# A helical minibinder against a Cyclobacteriaceae outer membrane insertion C-signal protein

Our target is a Cyclobacteriaceae protein annotated as an outer membrane insertion C-signal, and we may be looking at just one domain of it.

Target sequence: MKKIILFSLTLFFMVTLESQAQISAGVYRLSSATFAAIGTDPDNQMFGEARVSTGRNVGIEGTFGYNFVRRDEVNFYSGFHLGTEGGNNGFYLGVPLGVLVKPFATKNFGFLMEASPIFPNERRNFFRAGIGLKYTFR

The site lies mostly on beta strands, where hydrophobic side chains sit alongside a few polar and charged ones. Facing it is an 89-residue minibinder with three helices.

Starting binder: DDEEEEEKKHREIFIKMVKLAIFVKFGDDGGVSTSELYKLLIEIMELLLEVIKEEEEDEDEDEDEKEIDEILIQALKPIIKEFKAKRNQ

Predicted starting complex, target first:
């Protein structure tokens, strides 16, 4: 019993050390919505992001990204969105295709371009597209 | 009609990004020049710039959204210029 507890604490501590991965923050204008976002390092093969929209109702979106191309100047990703439009208006799924442009030598600053088909449960499907700024704290 | 026209622009952007993604991922085998890659990126960036400028001129947009749109526009301009320079190399 005590050895299992110690092993579990050791594993938890190691996981928390690995979770010191860099944090990103961003502001995106996607179609008519403005999002503020916090996420993991966008240069990882897989990354995650939590987004809050500031429109008429506060919306929440989780975005998972997979970088299928990673280059010094540019990353290309796809993945999925799962979000809500606020006001208990149901949820939506989405499939992003995005480009993160890293034009400067430090690679902390990125310019986001993203387009997504969006599949809401309570209204017509539509395409969302826009741009944003992202900064990765290293 | 206005909504359908804006939806067509967003769909066009998505299709161009799909074409670019395929081009970048599978075109390194001698079919894709770096100049063509930057040309496509510039086209997408300029189309997105047009979209956000149209939204900035919308009277329904509040002051905070206008400030964010202007920041994004001003950030995008030098990036386009940099890629135009790289296209010519």
């Amino acid at each position: 019993m005590k050895k299992i507890i110690l092993f579990s604490l050791t594993l938890f501590f190691m996981v928390t050390l690995e979770s010191q991965a860099q944090i990103s923050a961003g502001v995106y204008r996607l179609s008519s919505a403005t999002f503020a976002a916090i996420g993991t390092d966008p240069d990882n093969q897989m990354f995650g992001e939590a987004r809050v929209s500031t429109g008429r109702n506060v919306g929440i979106e989780g975005t998972f990204g997979y970088n299928f191309v990673r280059r010094d100047e540019v990353n290309f990703y796809s993945g999925f969105h799962l979000g809500t439009e606020g006001g208990n208006n149901g949820f939506y799924l989405g499939v992003p295709l995005g480009v993160l442009v890293k034009p400067f030598a430090t690679k902390n600053f990125g310019f986001l371009m993203e387009a997504s088909p969006i599949f809401p449960n309570e209204r017509r499907n539509f395409f969302r597209a826009g741009i944003g700024l992202k900064y990765t704290f290293r | 009609d206005d909504e359908e026209e804006e939806e067509k622009k967003h769909r066009e952007i998505f299709i161009k990004m799909v074409k670019l993604a395929i081009f970048v991922k599978f075109g390194d085998d001698g079919g894709v020049s770096t100049s063509e890659l930057y040309k496509l990126l510039i086209e997408i960036m300029e189309l997105l710039l047009e979209v956000i400028k149209e939204e900035e001129e919308d009277e329904d947009e509040d002051e905070d959204e206008k400030e964010i749109d202007e920041i994004l526009i001003q950030a995008l301009k030098p990036i386009i210029k940099e890629f135009k320079a790289k296209r010519n190399q």

Every structure and binding effect here is computed, and none is measured. Each trial makes one mutation in the baseline, meaning the best design so far.

## The Arg29 edge and the Phe127 patch

We begin in binder helix 3, changing aspartate 69 to glutamate. The aspartate forms a salt bridge with the target's Arg29. Predicted binding is unchanged. Glutamate keeps the bridge while the binder's Glu65 loses its own, so the two acids may simply trade off.

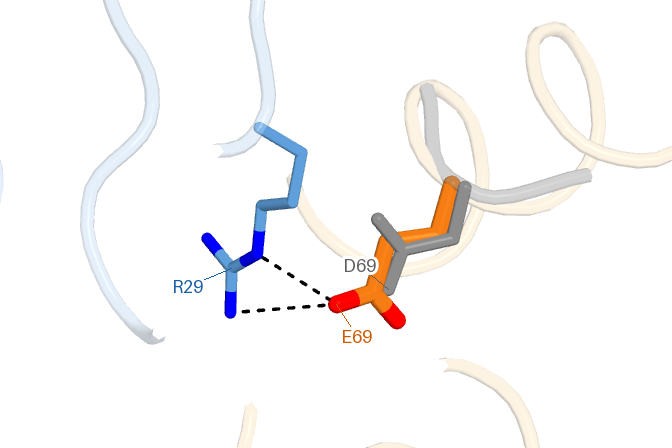
Aspartate 69 to glutamate beside target Arg29, with the old side chain gray, the new one orange and target residues blue. Here and below, any dashes link polar atoms that lie close in one sampled model; the discussion ignores those that don't recur across predictions.

Trial 2 takes glutamate 7 to proline in helix 1. The glutamate lies against target Phe126 and Phe127 and hydrogen-bonds to the Phe127 backbone. The mutation is predicted to be tolerated. Proline makes no lasting target contact, which suggests those interactions are dispensable.

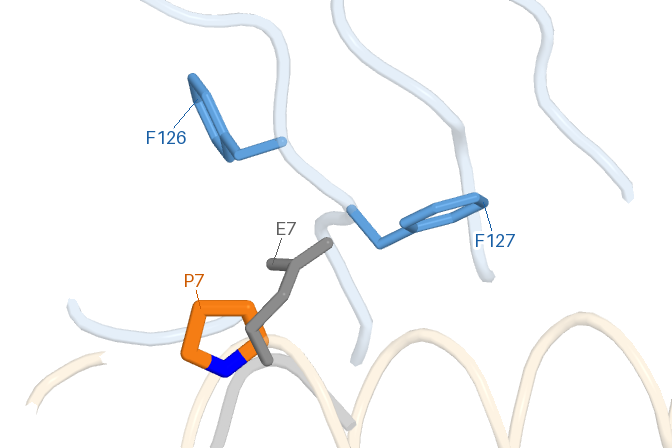
Glutamate 7 to proline, with target Phe126 and Phe127.

Further along that helix, we change phenylalanine 14 to leucine. The ring sits among target Leu97, Ala115, Pro117 and Phe127. This design ranks worse. Leucine no longer reaches Pro117, and probably fills this broad hydrophobic patch less well than a flat ring.

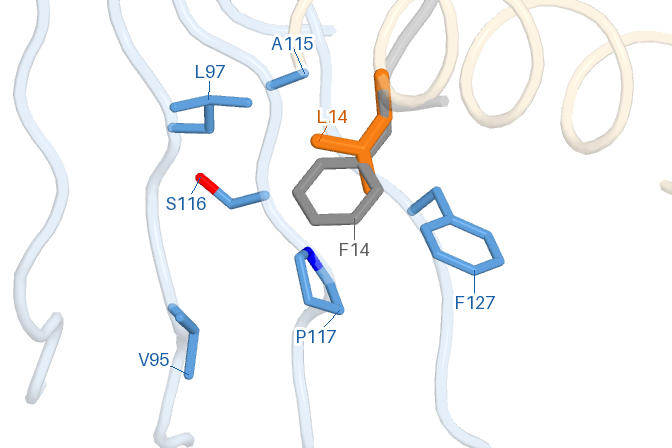
Phenylalanine 14 to leucine, with target Val95, Leu97, Ala115, Ser116, Pro117 and Phe127.

## Helix 3 and the loop near Arg71

Trial 4 changes leucine 76 to arginine, at a helix 3 position touching target Phe111. Predicted affinity holds steady. Arginine finds no stable partner on the target, but among other shifts the binder's Met45 picks up Phe111, perhaps compensating.

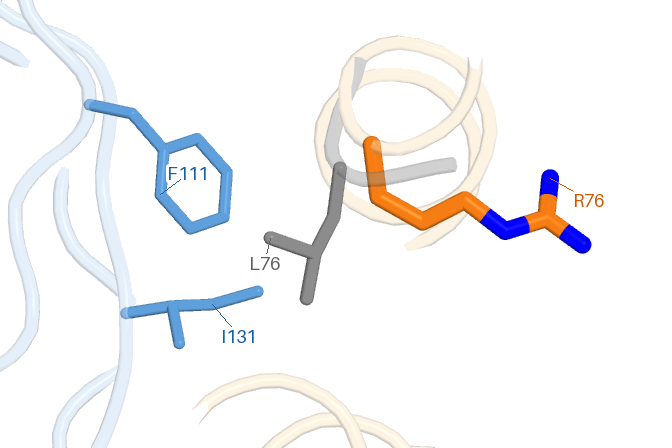
Leucine 76 to arginine, with target Phe111 and Ile131.

Next door we try alanine 75 to serine, where the alanine meets target Leu133. The design scores level with the baseline. Serine only grazes Phe111 and Leu133, so probably neither small residue contributes much.

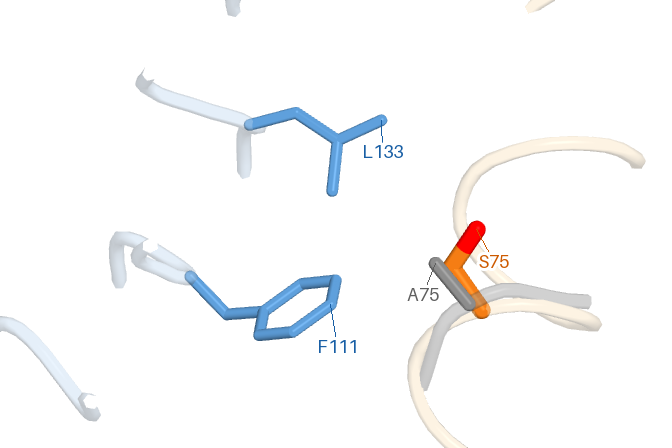
Alanine 75 to serine, with target Phe111 and Leu133.

In the loop after helix 1, we change aspartate 28 to tyrosine. The aspartate makes a salt bridge with target Arg71. Predicted binding stays about the same. Tyrosine rests against the arginine, and that contact may stand in for the charge pair.

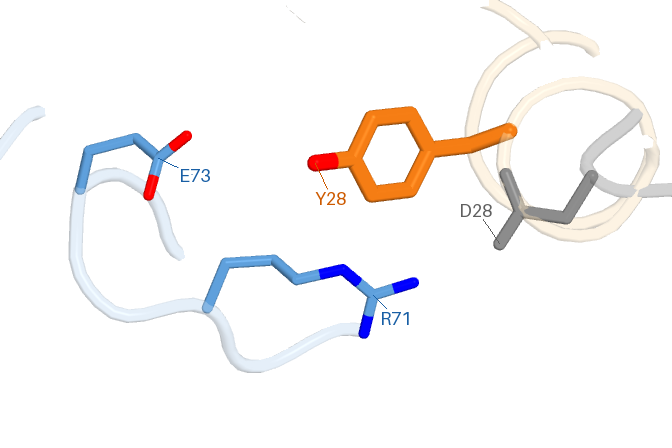
Aspartate 28 to tyrosine, with target Arg71 and Glu73.

Trial 7 starts from the same bridge and takes aspartate 28 to leucine. This is also predicted to be tolerated. Leucine too leans on Arg71, so the position seems to need neither a charge nor a ring.

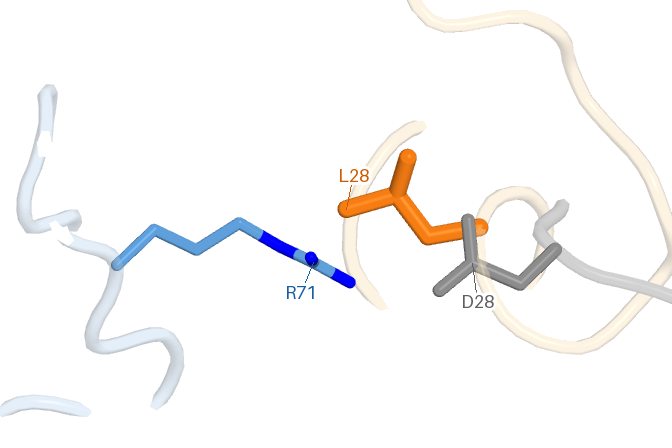
Aspartate 28 to leucine, with target Arg71.

Back in helix 3, we change glutamate 65 to lysine, at another salt bridge to target Arg29. The ranking hardly moves. Lysine still touches Arg29 despite their like charges, and the binder's Glu61 loses its bridge as well. Charge pairing here apparently counts for less than you might expect.

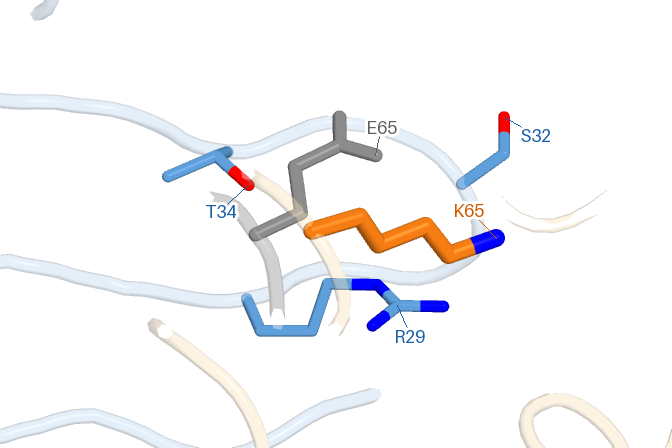
Glutamate 65 to lysine, with target Arg29, Ser32 and Thr34.

Trial 9 takes phenylalanine 83 to tyrosine, late in helix 3, where the ring touches target Val101. Predicted affinity increases, and Tyr83 enters the baseline. The Val101 contact remains, while far away the binder's Glu65 gains a hydrogen bond to target Thr34 and its Ala75 loses Leu133. A subtle shift in seating may be responsible, since the local contacts offer no explanation.

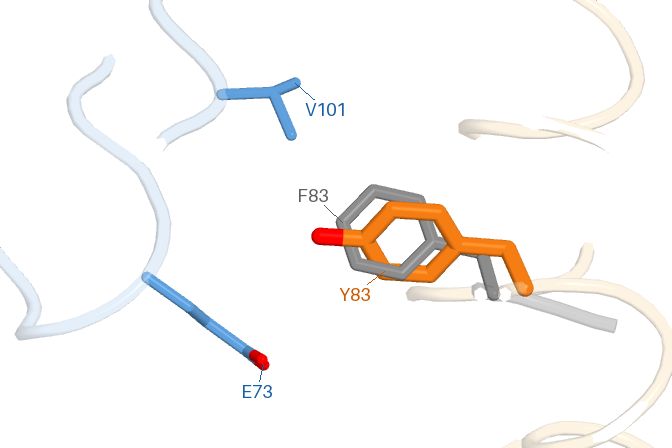
Phenylalanine 83 to tyrosine, with target Glu73 and Val101.

## Around Phe127, Val101 and Arg29

Returning to helix 1, we change arginine 11 to tryptophan. The arginine lies against target Phe127. The mutation is predicted to be severely damaging. Tryptophan still touches Phe127, but the binder's Glu7 loses its side-chain contact with that ring, and the Glu65 bond to Thr34 disappears. Arginine's flexible chain and positive charge may suit the aromatic face better than a rigid indole does.

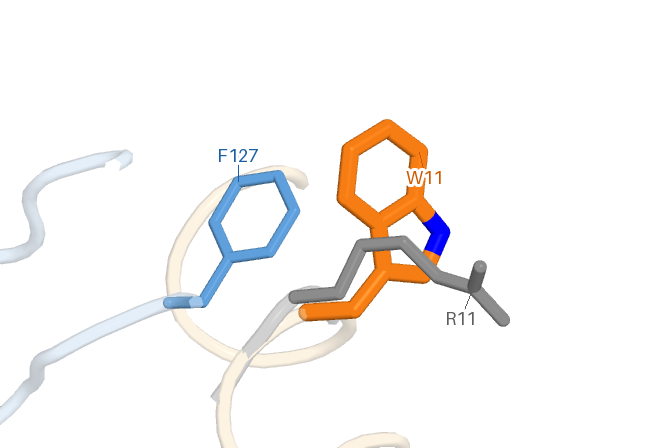
Arginine 11 to tryptophan, with target Phe127.

Trial 11 changes arginine 11 to asparagine, at that same Phe127 contact. It scores far below the baseline. The complex cannot be modelled reliably, so we have no contacts to interpret. Both replacements lack arginine's charge and flexible reach, and either property could matter.

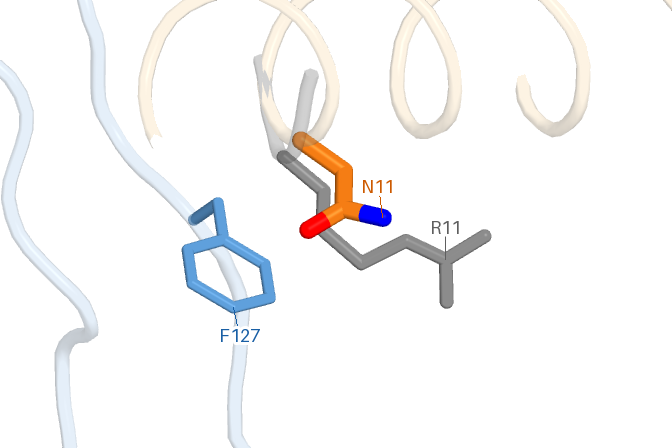
Arginine 11 to asparagine, with target Phe127.

In helix 2 we try tyrosine 38 to tryptophan. The tyrosine only brushes target Glu73. Predicted binding is reduced. Tryptophan and the binder's Met45 both reach Val101, but its Glu65 and Ile68 pull away from Arg29. The larger ring may gain local contact by unseating the far end.

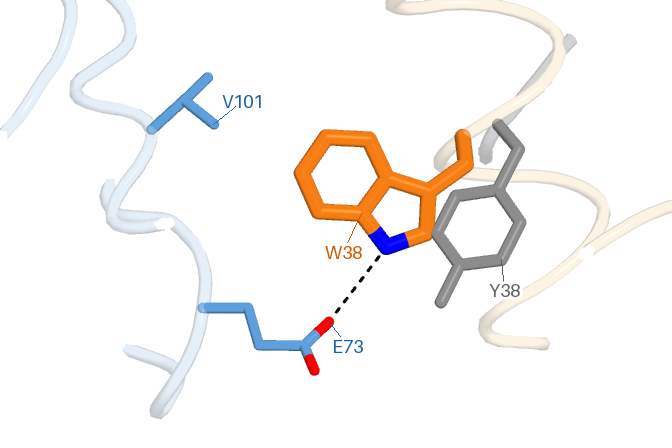
Tyrosine 38 to tryptophan, with target Glu73 and Val101.

Trial 13 takes glutamate 61 to tyrosine, in the loop before helix 3, where the glutamate bridges to target Arg29. Predicted affinity is essentially unchanged. Tyrosine makes only glancing contact, and the binder's Ile68 and Leu72 also lose Arg29. The bridge looks optional, and losing contact with Arg29 does not always carry a cost.

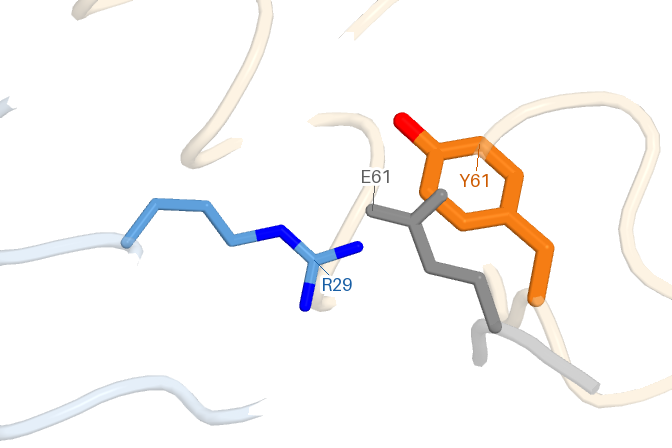
Glutamate 61 to tyrosine, with target Arg29.

Now we change phenylalanine 14 to tyrosine. In this baseline the ring touches target Leu97, Ala115, Ser116, Pro117 and Phe127. The mutation is predicted to be advantageous, and we carry it forward. Tyrosine keeps all those neighbors, consistent with the patch preferring a ring to leucine. The contacts at this stage do not show what the hydroxyl adds.

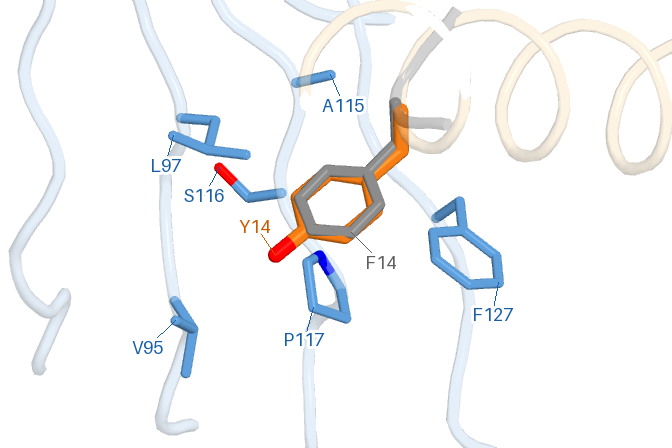
Phenylalanine 14 to tyrosine, with target Val95, Leu97, Ala115, Ser116, Pro117 and Phe127.

## Near Thr34, Ser31 and Phe111

Trial 15 changes glutamate 65 to tryptophan. The glutamate now both bridges to target Arg29 and hydrogen-bonds to Thr34. Predicted affinity decreases sharply. Tryptophan lies against Thr34 with neither bond, and the binder's Ile68 loses Arg29. Since lysine is tolerated on an earlier baseline, bulk is a likelier cause than the missing negative charge.

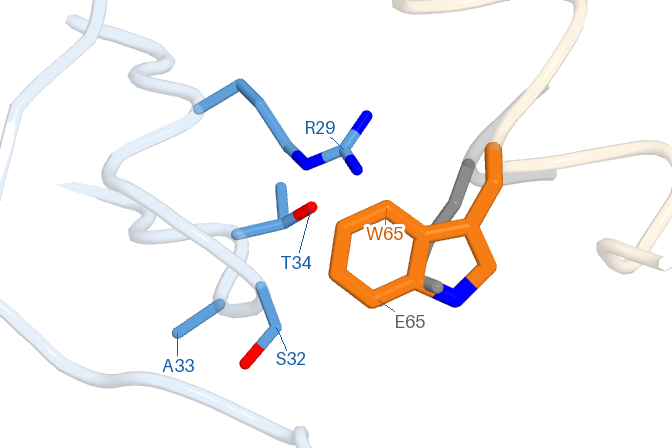
Glutamate 65 to tryptophan, with target Arg29, Ser32, Ala33 and Thr34.

One helical turn on, we change isoleucine 68 to asparagine. The isoleucine nestles against target Val27 and Arg29. This design ranks far worse. Asparagine merely skims Thr34, and the binder's Glu65 loses both Arg29 and Thr34. The branched hydrophobic side chain probably anchors this end of helix 3 and positions its polar neighbor.

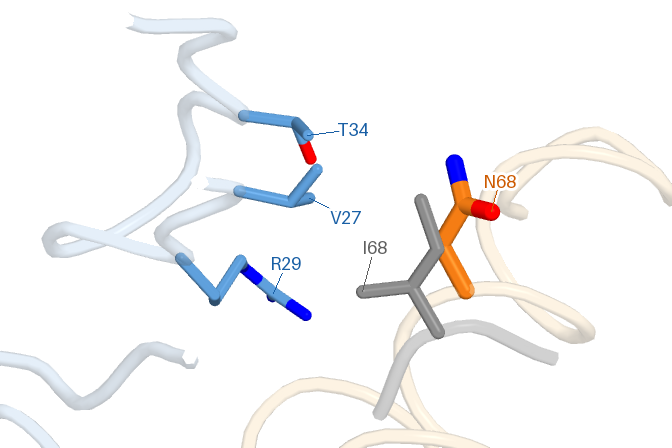
Isoleucine 68 to asparagine, with target Val27, Arg29 and Thr34.

In helix 1 we try histidine 10 to alanine. The histidine touches target Ser31, Phe127 and Ala129, hydrogen-bonding to Ser31 and the Phe127 backbone. Predicted binding is about the same. Alanine contacts Phe127 and Arg128 without those bonds, which may be worth little more than bonds to water.

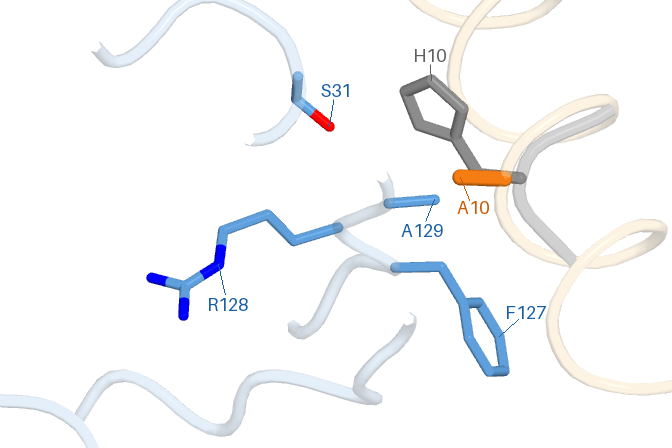
Histidine 10 to alanine, with target Ser31, Phe127, Arg128 and Ala129.

Trial 18 takes alanine 75 to phenylalanine. In this baseline the alanine touches target Phe111. The design scores above the baseline, and the mutation stays. The ring spans Phe109, Phe111 and Leu133, probably covering a hydrophobic surface that alanine and serine are too small to fill.

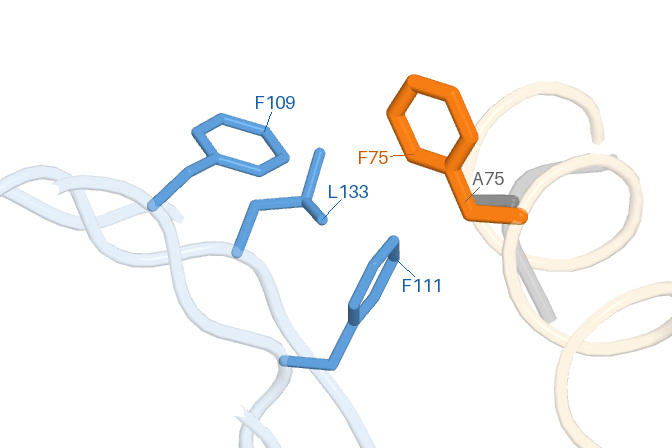
Alanine 75 to phenylalanine, with target Phe109, Phe111 and Leu133.

## The interface as a whole

The best design carries Tyr14, Phe75 and Tyr83. It ranks far better than the start, and its interface is predicted with confidence.

Final binder: DDEEEEEKKHREIYIKMVKLAIFVKFGDDGGVSTSELYKLLIEIMELLLEVIKEEEEDEDEDEDEKEIDEILIQFLKPIIKEYKAKRNQ

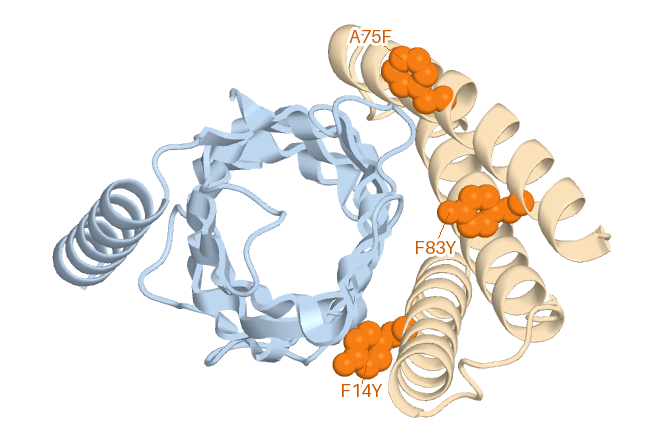
The final complex, with the target pale blue, the binder pale orange and side chains that differ from the start as orange spheres.

So what does this target want? On binder helix 1, the predictions favor arginine at 11 against target Phe127 and an aromatic ring at 14. Tyrosine does best there, and in the final model it hydrogen-bonds to the target's Val95 backbone.

On helix 3, they favor hydrophobic isoleucine at 68 against target Val27 and Arg29, and phenylalanine at 75 over Phe109, Phe111 and Leu133. They also prefer tyrosine at 83, although it has no steady target contact in the final model. The binder's Met17, Leu48 and Leu72 add broad hydrophobic contact but remain untested.

Binder positions 7, 10, 28, 61, 69 and 76 accept the mutations tried, and no single salt bridge tested appears essential. The predictions argue against tryptophan at 11, 38 or 65, asparagine at 11 or 68, and trading the ring at 14 for leucine.